Biochemist: The target is a DUF3768 domain-containing protein from Alphaproteobacteria, or possibly one domain of it: MGDQEQKTLAQRTGRIRELNDRLRQRHEGRVVITRGIASLPVATVARVLFAVRDFAAFDARNDPHGEGDMGRVEVDGHECWFRIDYFSADLESGSPDPADENITTRVMTILLAEEL

The starting design is a 94-residue minibinder: GLQYPQIVKFERKDGIIRVNLDLAEIVHTLIARKLDDNSSAKVVVQVFVFDKDGNLVRSKEMEVTVVKGSKITVEIDDKNPGKEIVVIVIVYIQ

Here is the predicted structure of the unmutated complex.
């Protein structure tokens, strides 16, 4: 892979990470919670949202591609996950280009570990 | 049982927290269709104010009949003036 191709891939990955951070931190995209999360006390739901918003524990081991698209938080004794998935605009397939926000519907799901 | 827990923008002025909600858009999201001139939805709107540590400082709940174009402003007393807060709204159809 040549130098220009490596720089383009790095720029693309950085854009994906930025869009994922915007969704996670500012809800710029679709955010949903599972039935398991929705059944928790509202103060716990709020703390889950805060923990996901503030999540910063990405490293090379748990985020090897640098996209910041998945992570785990523990809140009030509950092990919770967030996961960002990239869909086409019609939601019927994967996005053809996750770095292009105009053709991607980005969905963050927050769920309990037992729902995996 | 779909619920929309949203972290919302708010204004703070003169000891009041104000949150503007486009309830018609929220209902559109919850039921996947727009309200027309002849339909309505009754929703519960819950507003929660948390401090930076995640403690609930204030809450308010109301029932609203939502029609096409419905928007509301919720006003809540500001019990933590000058301190960082986060406001979360939960809306569900009754």
């Amino acid at each position: 892979m040549g130098d220009q191709e490596q720089k383009t891939l790095a720029q693309r990955t950085g854009r994906i990470r930025e869009l994922n951070d915007r969704l996670r931190q500012r809800h710029e995209g679709r955010v949903v919670i599972t039935r398991g999360i929705a059944s928790l006390p509202v103060a716990t739901v709020a703390r889950v949202l805060f923990a996901v918003r503030d999540f910063a524990a990405f490293d090379a081991r748990n985020d090897p591609h640098g996209e910041g698209d998945m992570g785990r938080v523990e809140v009030d004794g509950h092990e919770c996950w967030f996961r960002i998935d990239y869909f086409s605009a019609d939601l019927e397939s994967g996005s053809p280009d996750p770095a292009d926000e105009n053709i991607t519907t980005r969905v963050m799901t927050i769920l309990l570990a037992e729902e995996l | 049982g779909l619920q929309y827990p949203q972290i919302v923008k708010f204004e703070r002025k003169d000891g009041i927290i104000r949150v503007n909600l486009d309830l018609a858009e929220i209902v559109h999201t919850l039921i996947a269709r727009k309200l027309d001139d002849n339909s309505s939805a009754k929703v519960v709107v819950q507003v929660f104010v948390f401090d930076k540590d995640g403690n609930l400082v204030r809450s308010k709940e109301m029932e609203v009949t939502v029609v096409k174009g419905s928007k509301i402003t919720v006003e809540i007393d500001d019990k933590n003036p000058g301190k960082e807060i986060v406001v979360i709204v939960i809306v569900y159809i009754q």

Where does it sit?

Structural biologist: Its strands cover a largely hydrophobic target helix bearing V42, A43, A46, L49 and F50, and reach the target's I33 and H27. All structures and binding changes here are computed predictions, not observations.

Biochemist: Tighter or looser binding after G54V?

Structural biologist: Much tighter, by prediction. The binder's loop glycine only grazes target R47, whereas valine rests against target A43, R47 and F50, probably burying more nonpolar surface. Elsewhere, binder I7 shifts from target H27 to L49, and binder H28 gains a hydrogen bond to the backbone of target D90. This becomes the running best.

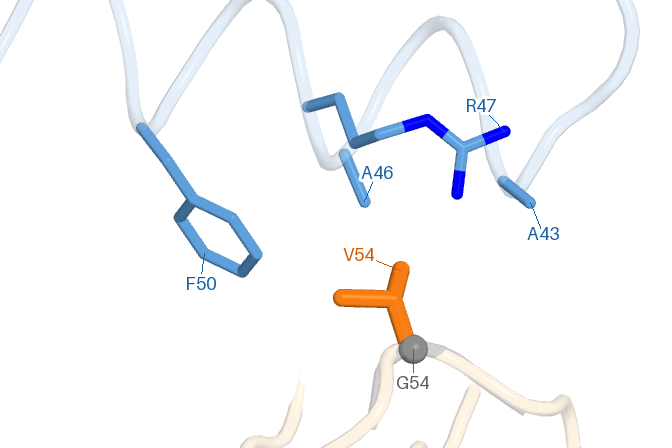
G54V beside target A43, A46, R47 and F50, with the old residue gray, the new orange and the target's blue. Throughout, dashed lines are the polar contacts of just the one model drawn; the text goes by what most predictions agree on, which may be fewer bonds.

Biochemist: What does V86T do to affinity?

Structural biologist: It leaves predicted affinity about the same, so valine stays. On strand 7, both residues lie against target F50. Threonine has valine's branched shape, which may be why its hydroxyl is tolerated.

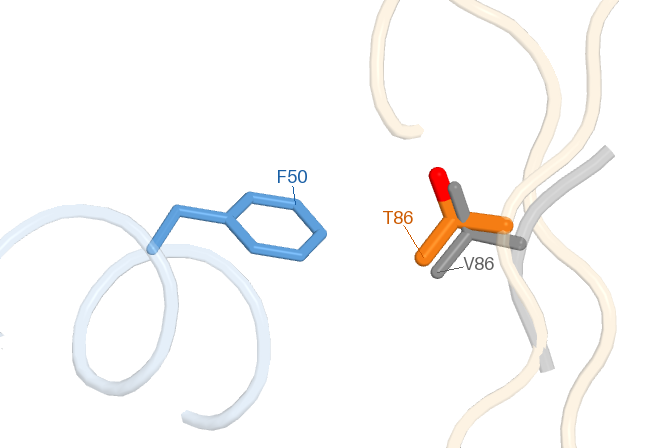
V86T beside target F50.

Biochemist: Would swapping in L56R be an upgrade?

Structural biologist: No, a large predicted downgrade. Leucine and arginine in this binder loop both merely brush target V42, so the contacts don't explain the loss.

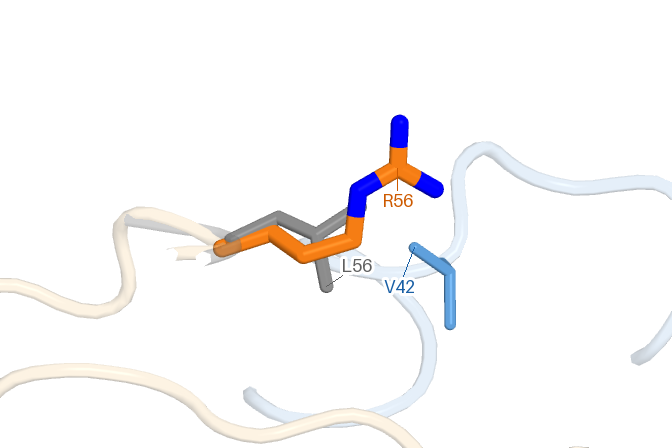
L56R beside target V42.

Biochemist: What is the net effect of T29D+F50W?

Structural biologist: A large loss in computed binding. Binder T29, on helix 1, hydrogen-bonds to target R30, and binder F50, on strand 4, covers target V42, A43 and A46. The new design cannot be placed reliably on the target. Tryptophan may be too bulky, but either swap could be responsible.

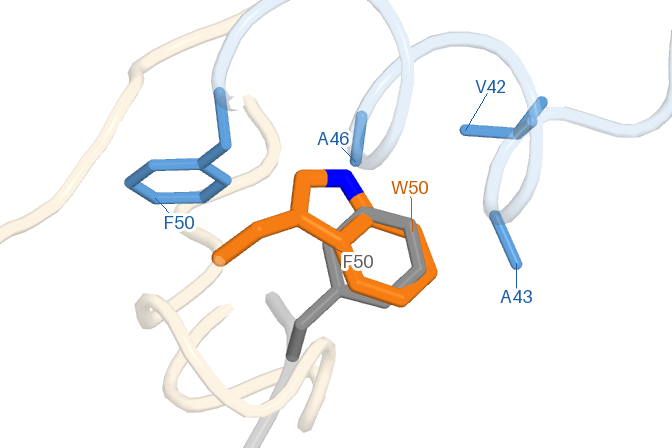
Binder F50W beside target V42, A43, A46 and F50.

Biochemist: Tell me plainly whether Y4K helps or harms.

Structural biologist: It harms predicted binding greatly. The tyrosine on strand 1 hardly meets target V31, yet with lysine the binding arrangement becomes uncertain. Perhaps the ring supports the binder's own fold.

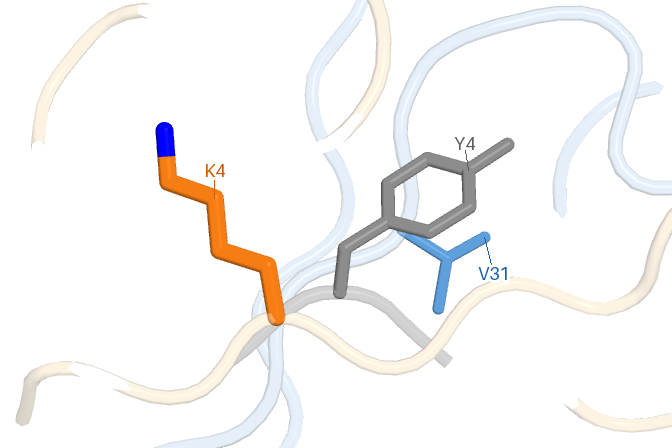
Y4K beside target V31.

Biochemist: Tighter or looser after Q3H+A32G?

Structural biologist: Tighter in the model, and both swaps carry forward. Histidine keeps glutamine's backbone hydrogen bond with target I33 and its packing against I33 and A38. Glycine, like alanine, only skims the target's D90, L91 and E92. Binder G1 gains a backbone hydrogen bond with target R35, but neither swap can be credited alone.

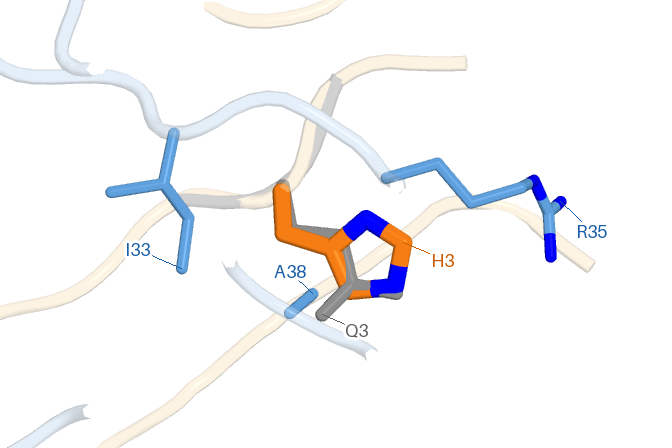
Q3H beside target I33, R35 and A38.

Biochemist: What does H3P do to affinity?

Structural biologist: It sharply reduces predicted affinity. Proline retains a backbone hydrogen bond with target I33 but loses A38, and binder G1 loses its bond to target R35. With no amide hydrogen and a constrained backbone, proline probably suits this paired strand poorly.

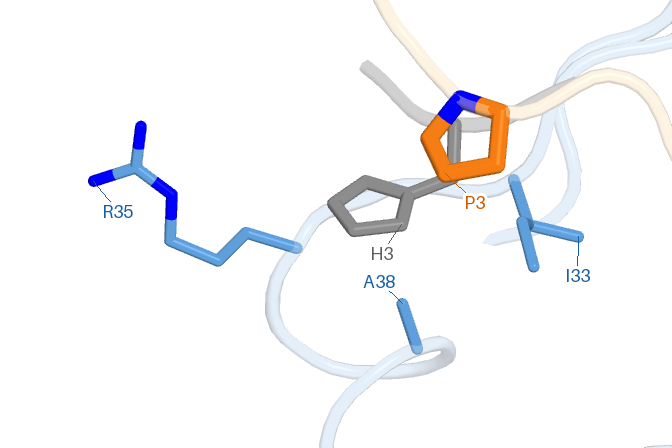
H3P beside target I33, R35 and A38.

Biochemist: Suppose someone swaps in I7W+H28R. An upgrade?

Structural biologist: No, a predicted downgrade. Binder I7 touches target L49 and F50; tryptophan keeps L49 and reaches H27 and R53 but leaves F50, as does binder I88. On helix 1, arginine gives up histidine's hold on target D90 and L91 and brings positive charge near target R30. Lost packing and repulsion could both contribute.

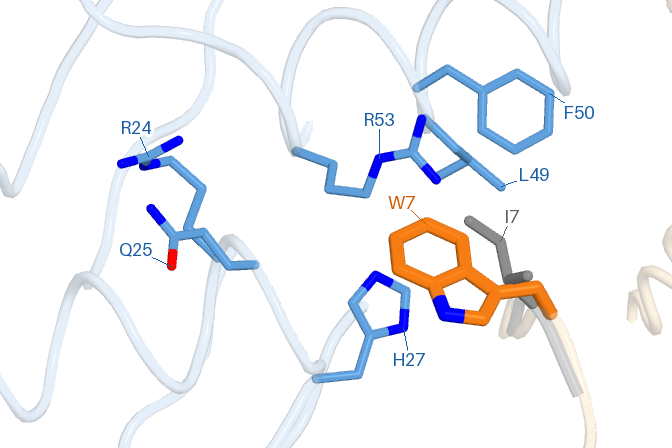
I7W beside target H27, L49, F50 and R53.

Biochemist: What is the net effect of V54Y on the running best?

Structural biologist: A loss in modelled binding. Tyrosine keeps target R47 and F50 but trades A43 for A46, while binder I88 loses target F50. This loop position seems to suit more bulk than glycine but less than tyrosine.

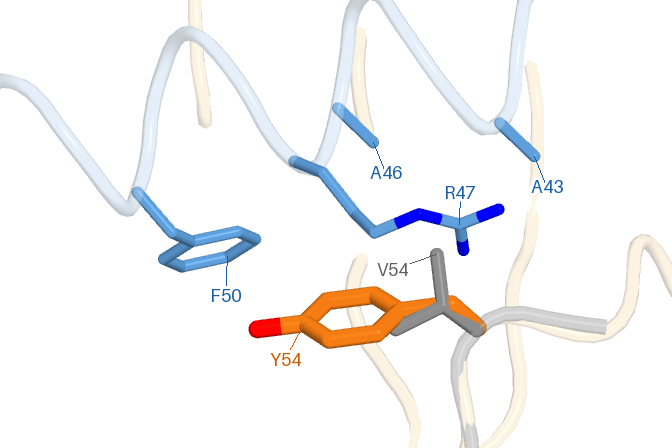
V54Y beside target A43, A46, R47 and F50.

Biochemist: Does T29Y+F48Y help or harm?

Structural biologist: It harms predicted binding. Binder Y29 still lies against target R30, though the hydrogen bond now involves backbone, and binder Y48 meets target V42 as phenylalanine does. Binder Q6 gains target H27, but binder I7 loses target L49, binder E25 its salt bridge to R30, and binder H28 its hydrogen bond to D90. Those losses may matter, though the swaps' effects can't be separated.

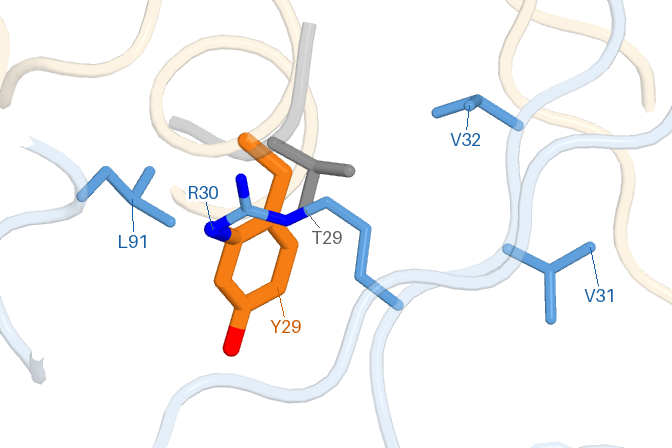
T29Y beside target R30, V31, V32 and L91.

Biochemist: Tighter or looser after G1Y?

Structural biologist: Neither, really, by prediction, so glycine stays. Tyrosine at the binder's tip loses the backbone hydrogen bond with target R35 and only grazes T34 and R35, suggesting that bond is dispensable.

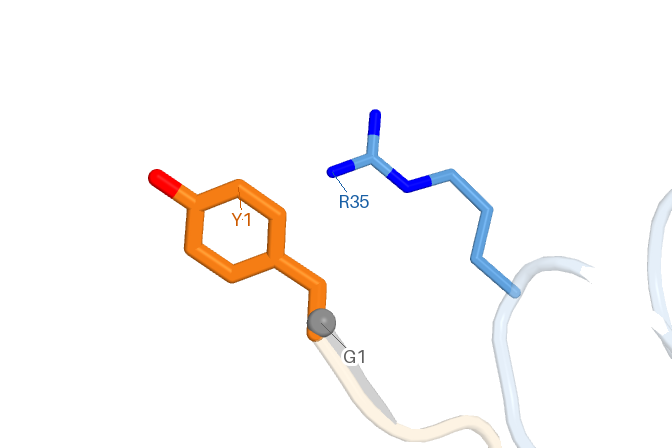
G1Y beside target R35.

Biochemist: What does F48G do to affinity?

Structural biologist: It greatly reduces computed affinity. The ring on strand 4 covers target V42, while glycine makes no lasting contact, and a new contact between binder H3 and target R35 doesn't compensate. Glycine probably leaves a hydrophobic gap and may weaken the binder's sheet.

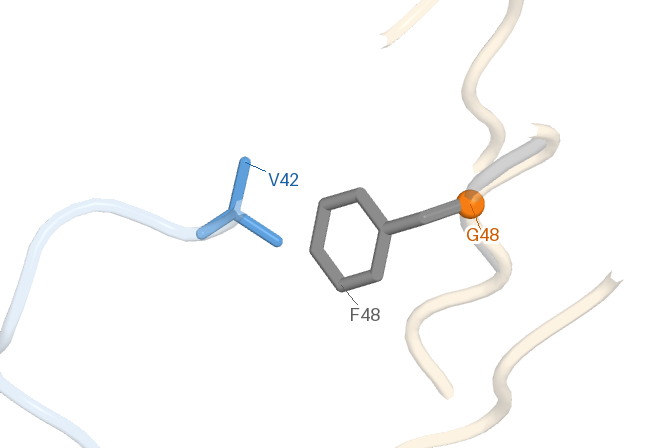
F48G beside target V42.

Biochemist: Would H3Y+N80E be an upgrade?

Structural biologist: No, more of a wash in the model, and neither swap is kept. Tyrosine preserves histidine's contacts with target I33 and A38 and adds R35, while binder L2 loses target T34. Binder loop position 80 has no consistent target contact with either residue.

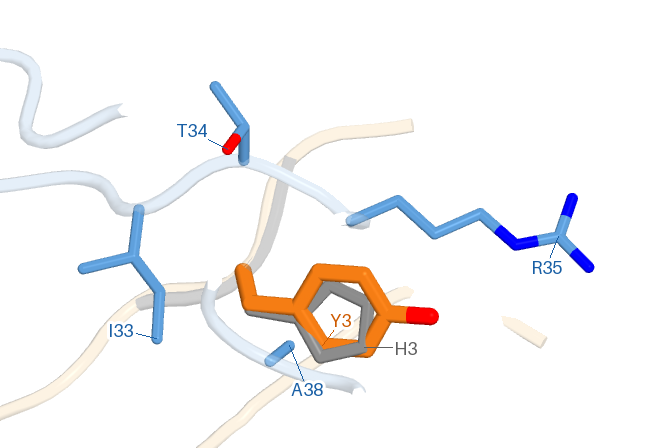
H3Y beside target I33, T34, R35 and A38.

Biochemist: What is the net effect of R33Y?

Structural biologist: Essentially none is predicted, so arginine stays. Both residues in this binder loop scarcely reach target E92, suggesting that the opposite charges contribute little.

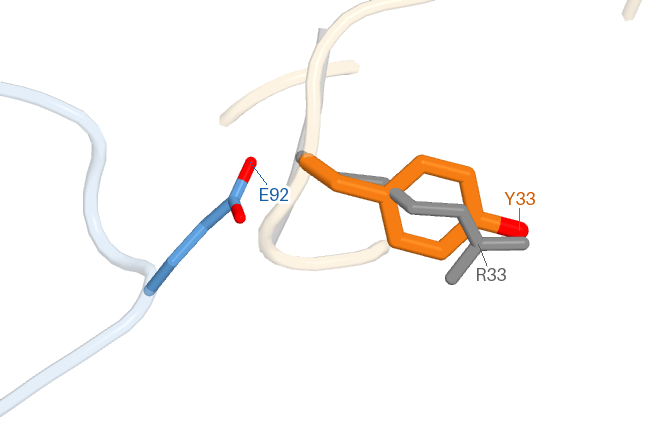
R33Y beside target E92.

Biochemist: Tell me plainly whether P5V helps or harms.

Structural biologist: It helps predicted binding and joins the running best. Valine keeps proline's packing against target V31, V32, I33 and L49 and adds a backbone hydrogen bond with V31. Its amide hydrogen, which proline lacks, probably extends the strand pairing. Binder Q6 and I7 also settle against target H27, with I7 adding a backbone hydrogen bond, although binder G1 releases target R35.

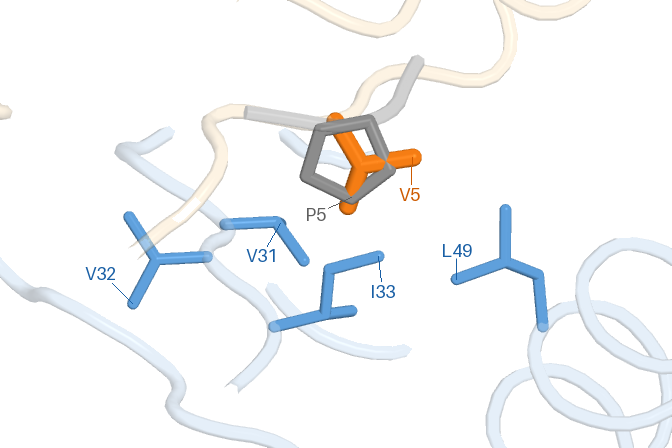
P5V beside target V31, V32, I33 and L49.

Biochemist: Tighter or looser after V5W+H28I?

Structural biologist: Much looser, as modelled. Tryptophan keeps the backbone bond with target V31 but trades V32 for V45. Isoleucine loses histidine's bond to target D90 and only brushes L91. Binder G1 regains target R35, while binder V54 loses target A43. The large ring may disturb the fit, but neither swap is tested alone.

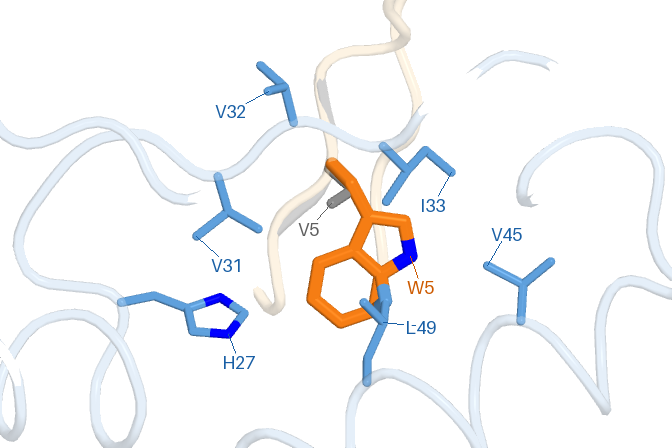
V5W beside target V31, V32, I33, V45 and L49.

Biochemist: What does H28M do to affinity?

Structural biologist: It leaves expected affinity about level, so histidine stays. Methionine still leans on target L91 but loses the bond to D90, and binder E25 no longer nestles against target R30. That hydrogen bond therefore seems optional, at least while L91 stays covered.

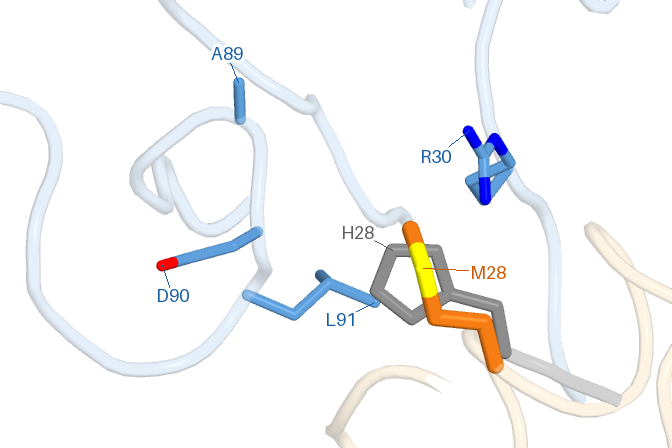
H28M beside target R30, A89, D90 and L91.

Biochemist: Which design is best overall?

Structural biologist: Q3H+P5V+A32G+G54V, predicted to bind far better than the start, with a confidently modelled interface: GLHYVQIVKFERKDGIIRVNLDLAEIVHTLIGRKLDDNSSAKVVVQVFVFDKDVNLVRSKEMEVTVVKGSKITVEIDDKNPGKEIVVIVIVYIQ

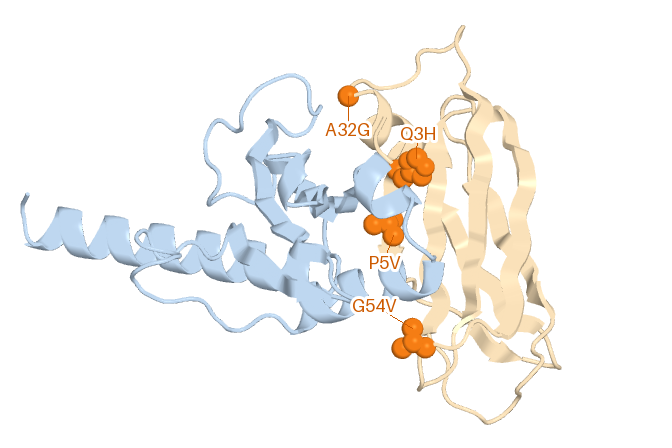
The final complex, with the target pale blue, the binder pale orange and side chains that differ from the start as orange spheres.

Biochemist: So what does this target want from a binder?

Structural biologist: The predictions favor a binder strand that pairs with target V31 and I33, with histidine or perhaps tyrosine at position 3, compact valine at 5, and proline at neither. Over the target helix from V42 to F50, they favor nonpolar binder residues: phenylalanines at 48 and 50, isoleucines at 7 and 88, valine at 54, and valine or the similarly shaped threonine at 86. Alongside, binder T29 meets target R30, and histidine or methionine at binder position 28 covers target L91.

They disfavor glycine at binder positions 48 and 54, and tyrosine at 54. Tryptophan at 5, 7 or 50 and positive charge near target R30 are suspect too, though only from paired swaps. They also favor keeping binder Y4 and L56 over the positively charged replacements tried, even though both hardly touch the target.